Biochemist: The target is a CENP-V/GFA domain-containing protein: MDFSGRCACGAIRYTIAAAPIRGFQCQCSDCQRDTGSGHSSVFVFARNAVSVTGEVREIARTADSGAVKRKGFCPNCGSPIYNQPDEKPDYIGIYVGTLDDASTFKPSVVLFCSRGYDWDRLDPDIRKLPKWYSGPE

The starting binder is this nanobody: EVQLVESGGGLVQPGGSLTLSCAASGSTSIIGAMAWYRQAPGKKRELVAGIFLNGITNYMDSVKGRFTISRDNAKNSVYLQMNSLRAEDTAVYYCAANDKYRLSTHYWGQGTLVTVSS

Computed backbone of the complex, before any changes:
Amino acid sequence: MDFSGRCACGAIRYTIAAAPIRGFQCQCSDCQRDTGSGHSSVFVFARNAVSVTGEVREIARTADSGAVKRKGFCPNCGSPIYNQPDEKPDYIGIYVGTLDDASTFKPSVVLFCSRGYDWDRLDPDIRKLPKWYSGPE
Amino acid sequence: EVQLVESGGGLVQPGGSLTLSCAASGSTSIIGAMAWYRQAPGKKRELVAGIFLNGITNYMDSVKGRFTISRDNAKNSVYLQMNSLRAEDTAVYYCAANDKYRLSTHYWGQGTLVTVSS
């Protein structure tokens, strides 16, 4: 299944010619601030499957884990589009709210669940981790 | 290192047509999506139309049904067919290419002027 998406104003558009590798939600402070929500919802894809039109802009930030992550966003409307950690250059996280159709999103894990607020109730059947991945999973 | 060279701009009357062309040279294997942008005096540059490697296209709303983007991967070229031109389409048109390995890296042509006037 191929995916497509855009920012709110349409200046940034993308296609993805692959199935997602995984889907996750993250309740860390950066994800909360980046989305204006209690969490981010992210599909992970192979980097080389994603193609973008438009003048996406990147900013680098140091995450709670200490890793540098590059965040791609629309400079016209501000929509966050993707994140890409420097230590995993072959992968890219797409914010699922920018997909044209996000109906297949089914996250396998909630990361940084210790940072979550009670009002942000996520599916109780999804695995919760207190921080980022700390092993094979 | 990608070089983009536009051609086909000019003066045209309202309702007329023009075809813009853009040829890429250099390290063309790194080119992902290609696009046409335009910039009118005093305005921000805006995406007019884009085309992905797999041929999928996108357009700004005001040009849908009037403009058609296409690409010829064998010639490393992208085209913009502009029909039913209006005065508001007057702008410098820029060919652009996105680097398929570095999504925020863009390559730009020098631009070609399109003037729509009686």
């Amino acid at each position: 299944m191929d995916f497509s998406g855009r920012c709110a104003c349409g200046a940034i558009r993308y296609t993805i010619a692959a199935a997602p590798i995984r889907g996750f939600q993250c309740q860390c402070s950066d994800c909360q601030r980046d989305t204006g929500s209690g969490h981010s919802s992210v599909f992970v894809f192979a980097r080389n499957a994603v193609s973008v039109t438009g003048e996406v802009r990147e900013i680098a930030r140091t995450a709670d884990s200490g890793a540098v992550k590059r965040k791609g966003f629309c400079p016209n409307c501000g929509s966050p589009i993707y994140n890409q950690p420097d230590e995993k250059p072959d992968y890219i996280g797409i914010y699922v709210g920018t997909l044209d159709d996000a109906s297949t999103f089914k996250p396998s894990v909630v990361l940084f669940c210790s940072r979550g607020y009670d009002w942000d109730r996520l599916d109780p059947d999804i695995r919760k981790l207190p921080k980022w991945y700390s092993g094979p999973e | 290192e990608v070089q983009l060279v536009e051609s086909g701009g000019g003066l045209v009357q309202p309702g007329g047509s023009l075809t813009l062309s853009c040829a890429a040279s250099g390290s063309t294997s790194i080119i992902g999506a290609m696009a046409w942008y335009r910039q009118a005096p005093g305005k921000k540059r805006e995406l007019v139309a884009g085309i992905f490697l797999n041929g999928i296209t996108n357009y700004m709303d005001s040009v849908k049904g009037r403009f058609t983007i296409s690409r010829d991967n064998a010639k490393n070229s992208v085209y913009l067919q502009m029909n039913s031109l209006r005065a508001e389409d007057t702008a410098v048109y820029y060919c652009a290419a996105n680097d398929k390995y570095r999504l925020s890296t863009h390559y730009w042509g020098q631009g070609t002027l399109v003037t729509v006037s009686s």

Structural biologist: Every structure here is predicted, and every binding outcome is inferred from those models rather than measured.

Biochemist: Numbering the nanobody sequentially, the first step makes M to T at position 34 in CDR1 and F to Y at position 52 in CDR2. What happens?

Structural biologist: Predicted binding is improved, making this the parent for further mutations. Y52 keeps the ring's contacts with target strand residues Y14, T15 and S51 to T53, and adds hydrogen bonds to T53 and the backbone of R13 and Y14. Either residue at 34 only grazes target T53. Elsewhere, binder K44 gains a hydrogen bond to target N76, while binder Y101 loses one to target R47. Tyrosine's hydroxyl may help, but neither mutation is isolated.

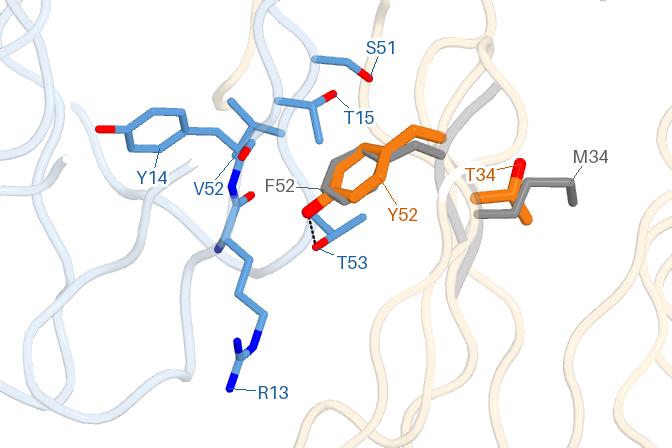
F to Y at 52 and M to T at 34 near target Y14 and T53, with old side chains gray, new ones orange and target residues blue. Only one of the repeated predictions is pictured each time, with dashes for its possible hydrogen bonds; the description keeps to bonds found in a majority of the models.

Biochemist: And A to Q at position 33 in CDR1, with N to Y at position 98 in CDR3?

Structural biologist: Predicted binding is greatly reduced, and no reliable complex emerges. In the parent, A33 brushes target S51 to T53, and N98 hydrogen-bonds to the backbone of target G54. Either larger replacement might crowd this stretch.

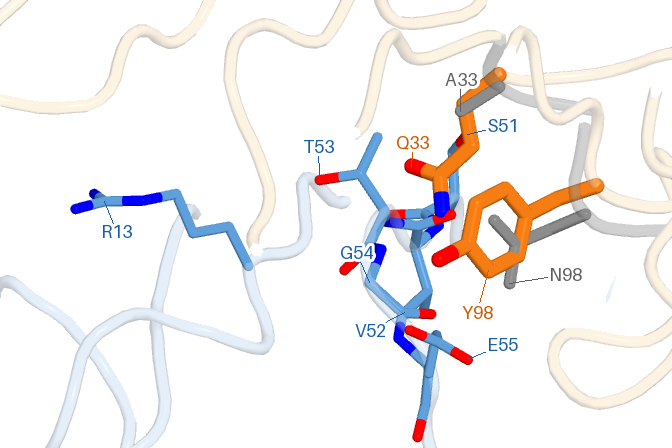
A to Q at 33 and N to Y at 98, overlaid on the parent's pose near target T53 and G54.

Biochemist: What about N to Y at position 58 in CDR2, plus N to Q at position 98?

Structural biologist: The pair is computed to be strongly unfavorable, with no dependable placement. Binder N58 lies against target R13 and hydrogen-bonds to T53. A ring may not fit there, and the longer glutamine may misalign the bond to target G54.

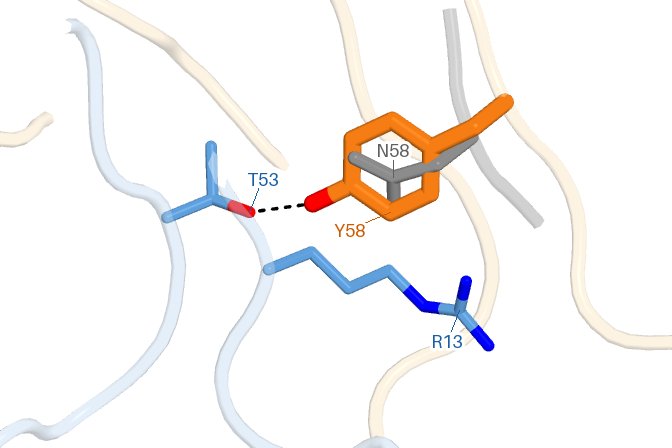
N to Y at 58, with target R13 and T53.

Biochemist: A to L at position 33, with S to R at position 104 in CDR3?

Structural biologist: Predicted binding is much weaker, and the pose is uncertain. Binder S104 touches target V56 and E58, hydrogen-bonding to the latter. Arginine could in principle pair with that glutamate, but its bulk, or leucine's at 33, may interfere.

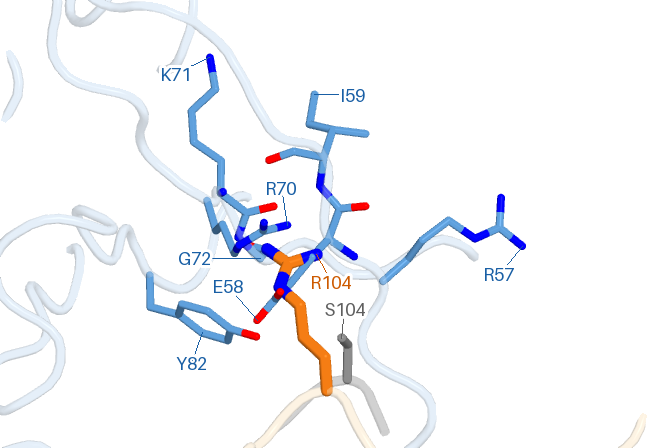
S to R at 104, overlaid on the parent's pose near target E58 and R70.

Biochemist: Suppose we revert Y to F at position 52 and make K to Q at position 100 in CDR3?

Structural biologist: Predicted binding is essentially unchanged, so the parent stays. F52 keeps the packing but loses tyrosine's hydrogen bonds. Q100 retains a backbone bond to target R47 and adds a bond to the backbone of target V50. The hydroxyl may be dispensable, or glutamine may compensate.

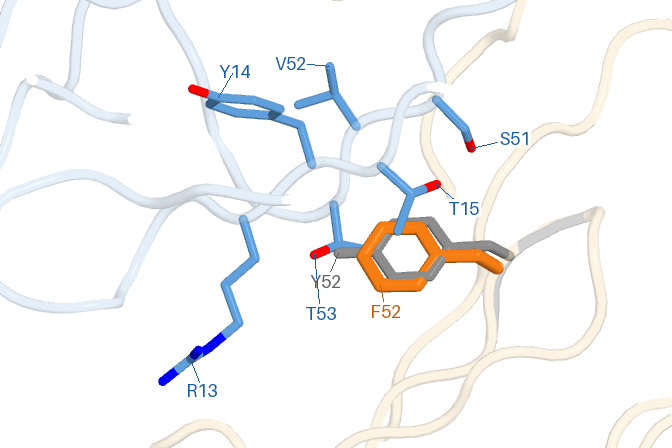
Y to F at 52, with target R13 to T15 and S51 to T53.

Biochemist: Within CDR3, N to M at position 98 and L to Y at position 103?

Structural biologist: This variant is predicted to bind far more weakly, without a trustworthy pose. Methionine cannot reproduce asparagine's side-chain hydrogen bonding. Binder L103 nestles against target R47, V52 and Y82, where tyrosine may be too large or polar.

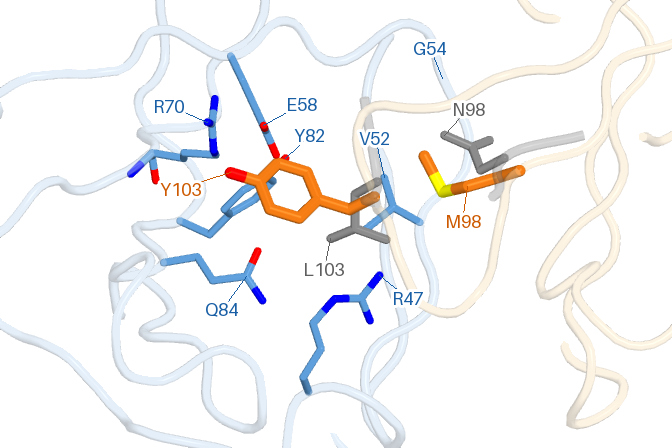
N to M at 98 and L to Y at 103, overlaid on the parent's pose near target G54 and Y82.

Biochemist: How about S to Y at position 104 and H to L at position 106?

Structural biologist: Predicted binding is sharply reduced, leaving the new contacts unknown. The parent's H106 rests against target E55 and bonds to the G54 backbone. Leucine lacks its polar groups, and tyrosine may overfill serine's space.

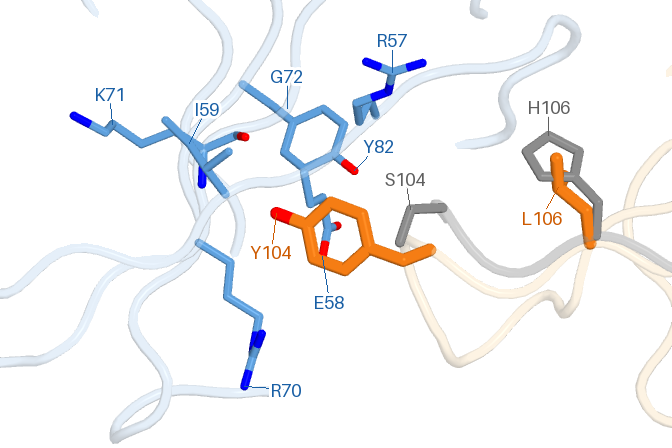
S to Y at 104 and H to L at 106, overlaid on the parent's pose near target E58 and Y82.

Biochemist: A to Y at position 33, with S to V at position 104?

Structural biologist: That is computed to be highly unfavorable, with no convincing arrangement. Valine has no hydroxyl to offer target E58, while tyrosine needs far more room than alanine. Either could be responsible.

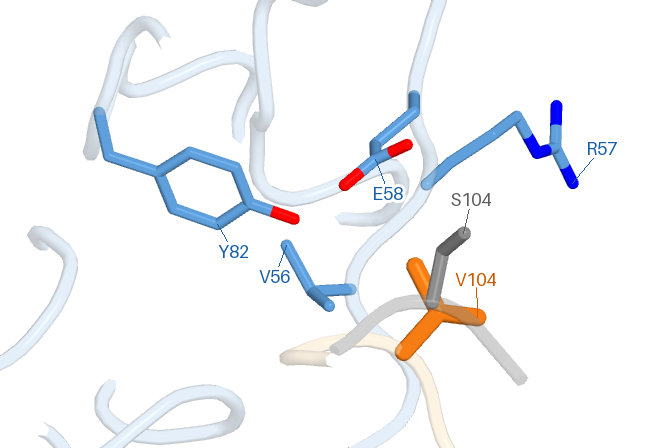
S to V at 104, overlaid on the parent's pose near target V56 and E58.

Biochemist: And N to R at position 58 alone?

Structural biologist: Predicted binding is far weaker, and the binder cannot be placed reliably. Arginine probably disrupts the bond to target T53 and brings positive charge beside target R13.

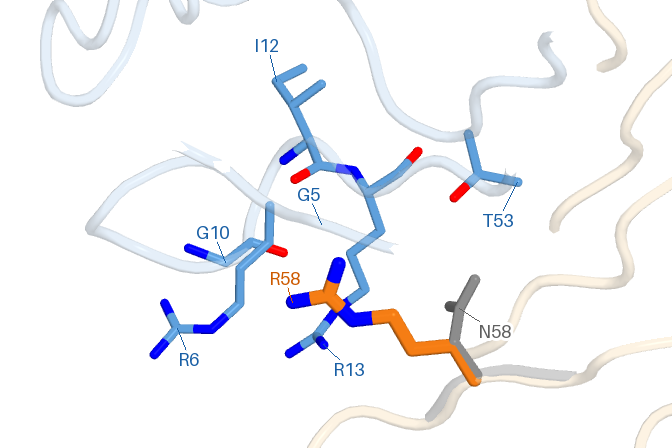
N to R at 58, overlaid on the parent's pose near target R13 and T53.

Biochemist: What of N to T at position 98 and R to W at position 102?

Structural biologist: Together they greatly reduce predicted binding and leave the pose unresolved. Binder R102 sits near the like-charged target R70, so any relief of repulsion is apparently outweighed. Tryptophan may be too bulky, or threonine too short to reach target G54.

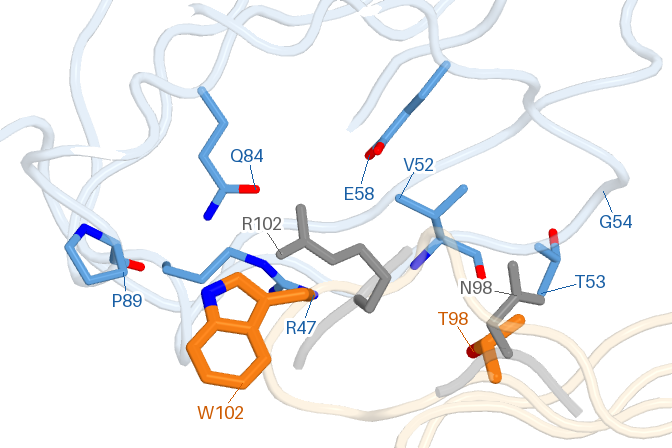
N to T at 98 and R to W at 102, overlaid on the parent's pose near target R47 and G54.

Biochemist: Y to T at position 52?

Structural biologist: It is predicted to bind much more weakly, with no credible complex. Threonine has a hydroxyl but presumably cannot span the two target strands as tyrosine and phenylalanine do.

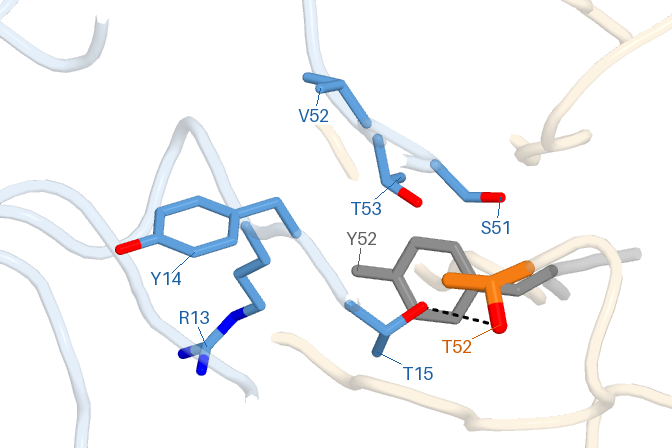
Y to T at 52, with target Y14, T15 and T53.

Biochemist: A to H at position 33, plus Y to H at position 52?

Structural biologist: Predicted binding is again greatly reduced, and the geometry is unclear. The smaller, more polar ring at 52 may cover the strands poorly, or H33 may crowd them.

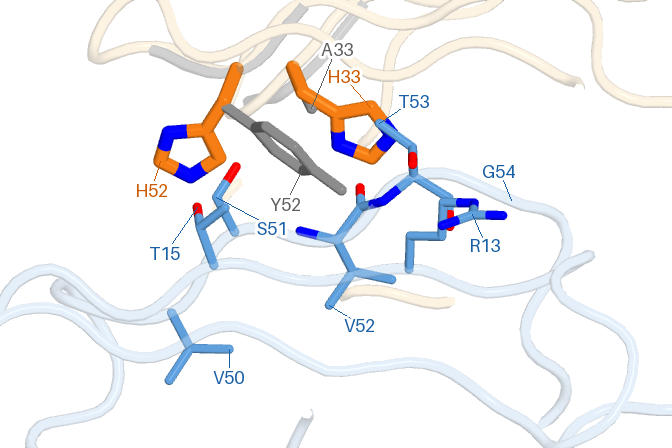
A to H at 33 and Y to H at 52, overlaid on the parent's pose near target T15 and T53.

Biochemist: In CDR3, D to H at position 99 and Y to L at position 101?

Structural biologist: Predicted binding is stronger, and this becomes the parent. Binder D99 and Y101 only skim target R47. H99 has no persistent contact, but L101 bonds through its backbone to R47 and leans on N48 in the target's helix. Meanwhile, binder K100 loses its bond to R47, L103 its packing there, and S104 its bond to target E58. Leucine may fit the helix better, though either mutation could contribute.

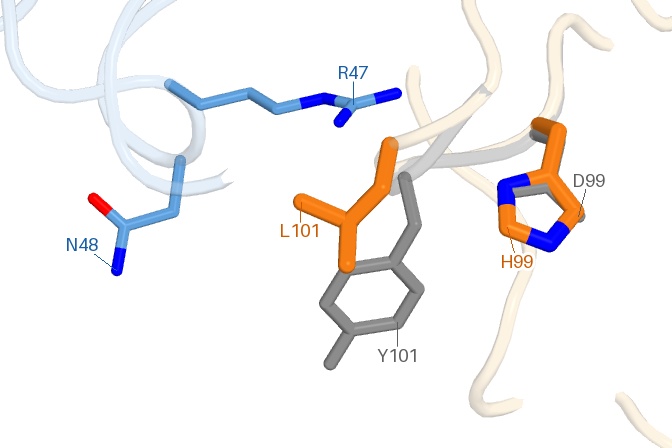
D to H at 99 and Y to L at 101, with target R47 and N48.

Biochemist: H to I at position 106?

Structural biologist: The mutation is computed to be favorable and is carried forward. I106 stays against target E55 while giving up histidine's bond to G54, so the contacts alone don't explain the gain. Its branched shape may fit better. That hints that Y104 caused the earlier setback with L106, though leucine could pack differently.

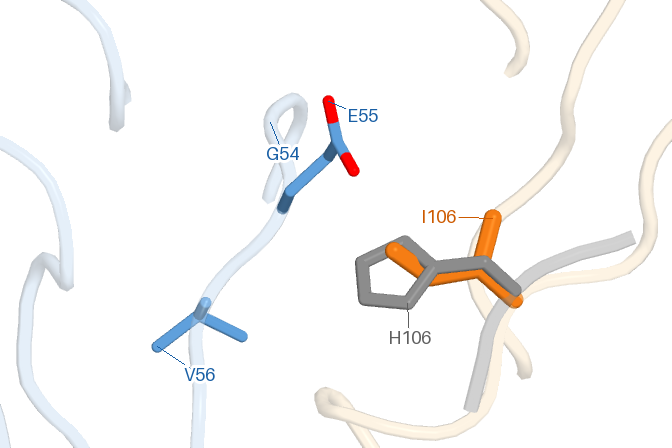
H to I at 106, with target G54 to V56.

Biochemist: And T to I at position 34?

Structural biologist: Predicted binding is about the same, so T34 stays. Both residues make only marginal contact with target T53, which may explain the indifference.

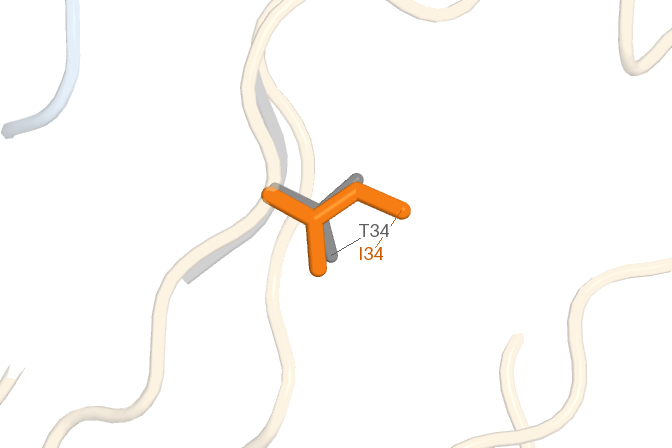
T to I at 34, with no target residue near enough to draw.

Biochemist: Which design comes out best?

Structural biologist: The one carrying T34, Y52, H99, L101 and I106 has a confidently modelled interface and is predicted to bind far more tightly than the start: EVQLVESGGGLVQPGGSLTLSCAASGSTSIIGATAWYRQAPGKKRELVAGIYLNGITNYMDSVKGRFTISRDNAKNSVYLQMNSLRAEDTAVYYCAANHKLRLSTIYWGQGTLVTVSS

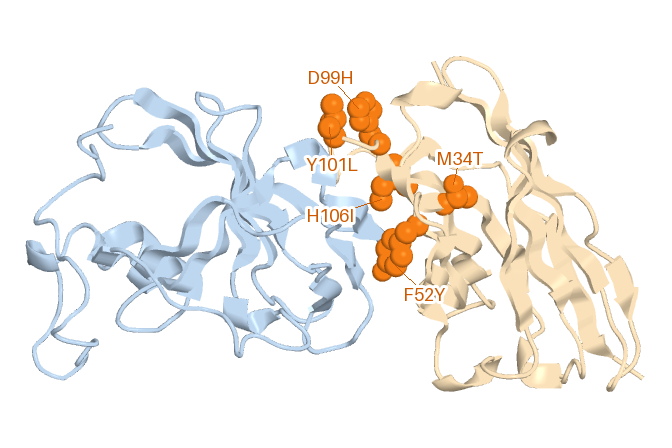
The final complex, with the target pale blue, the binder pale orange and mutated side chains as orange spheres.

Biochemist: So what does this target want from a binder?

Structural biologist: The predictions favor tyrosine or phenylalanine at binder position 52, across the target's strands, and compact asparagines at 58 and 98, bonding to target T53 and G54. In CDR3 they favor aliphatic side chains: L101 against target N48, L103 against V52 and Y82, and I106 against E55. The framework's Y37 and W108 also meet target E55, and its R45 forms a salt bridge there, though these three go untested.

The predictions argue most directly against arginine at 58 and threonine at 52. They also disfavor enlarging binder A33 or S104 and replacing N98, R102 or L103, but that evidence comes only from paired mutations.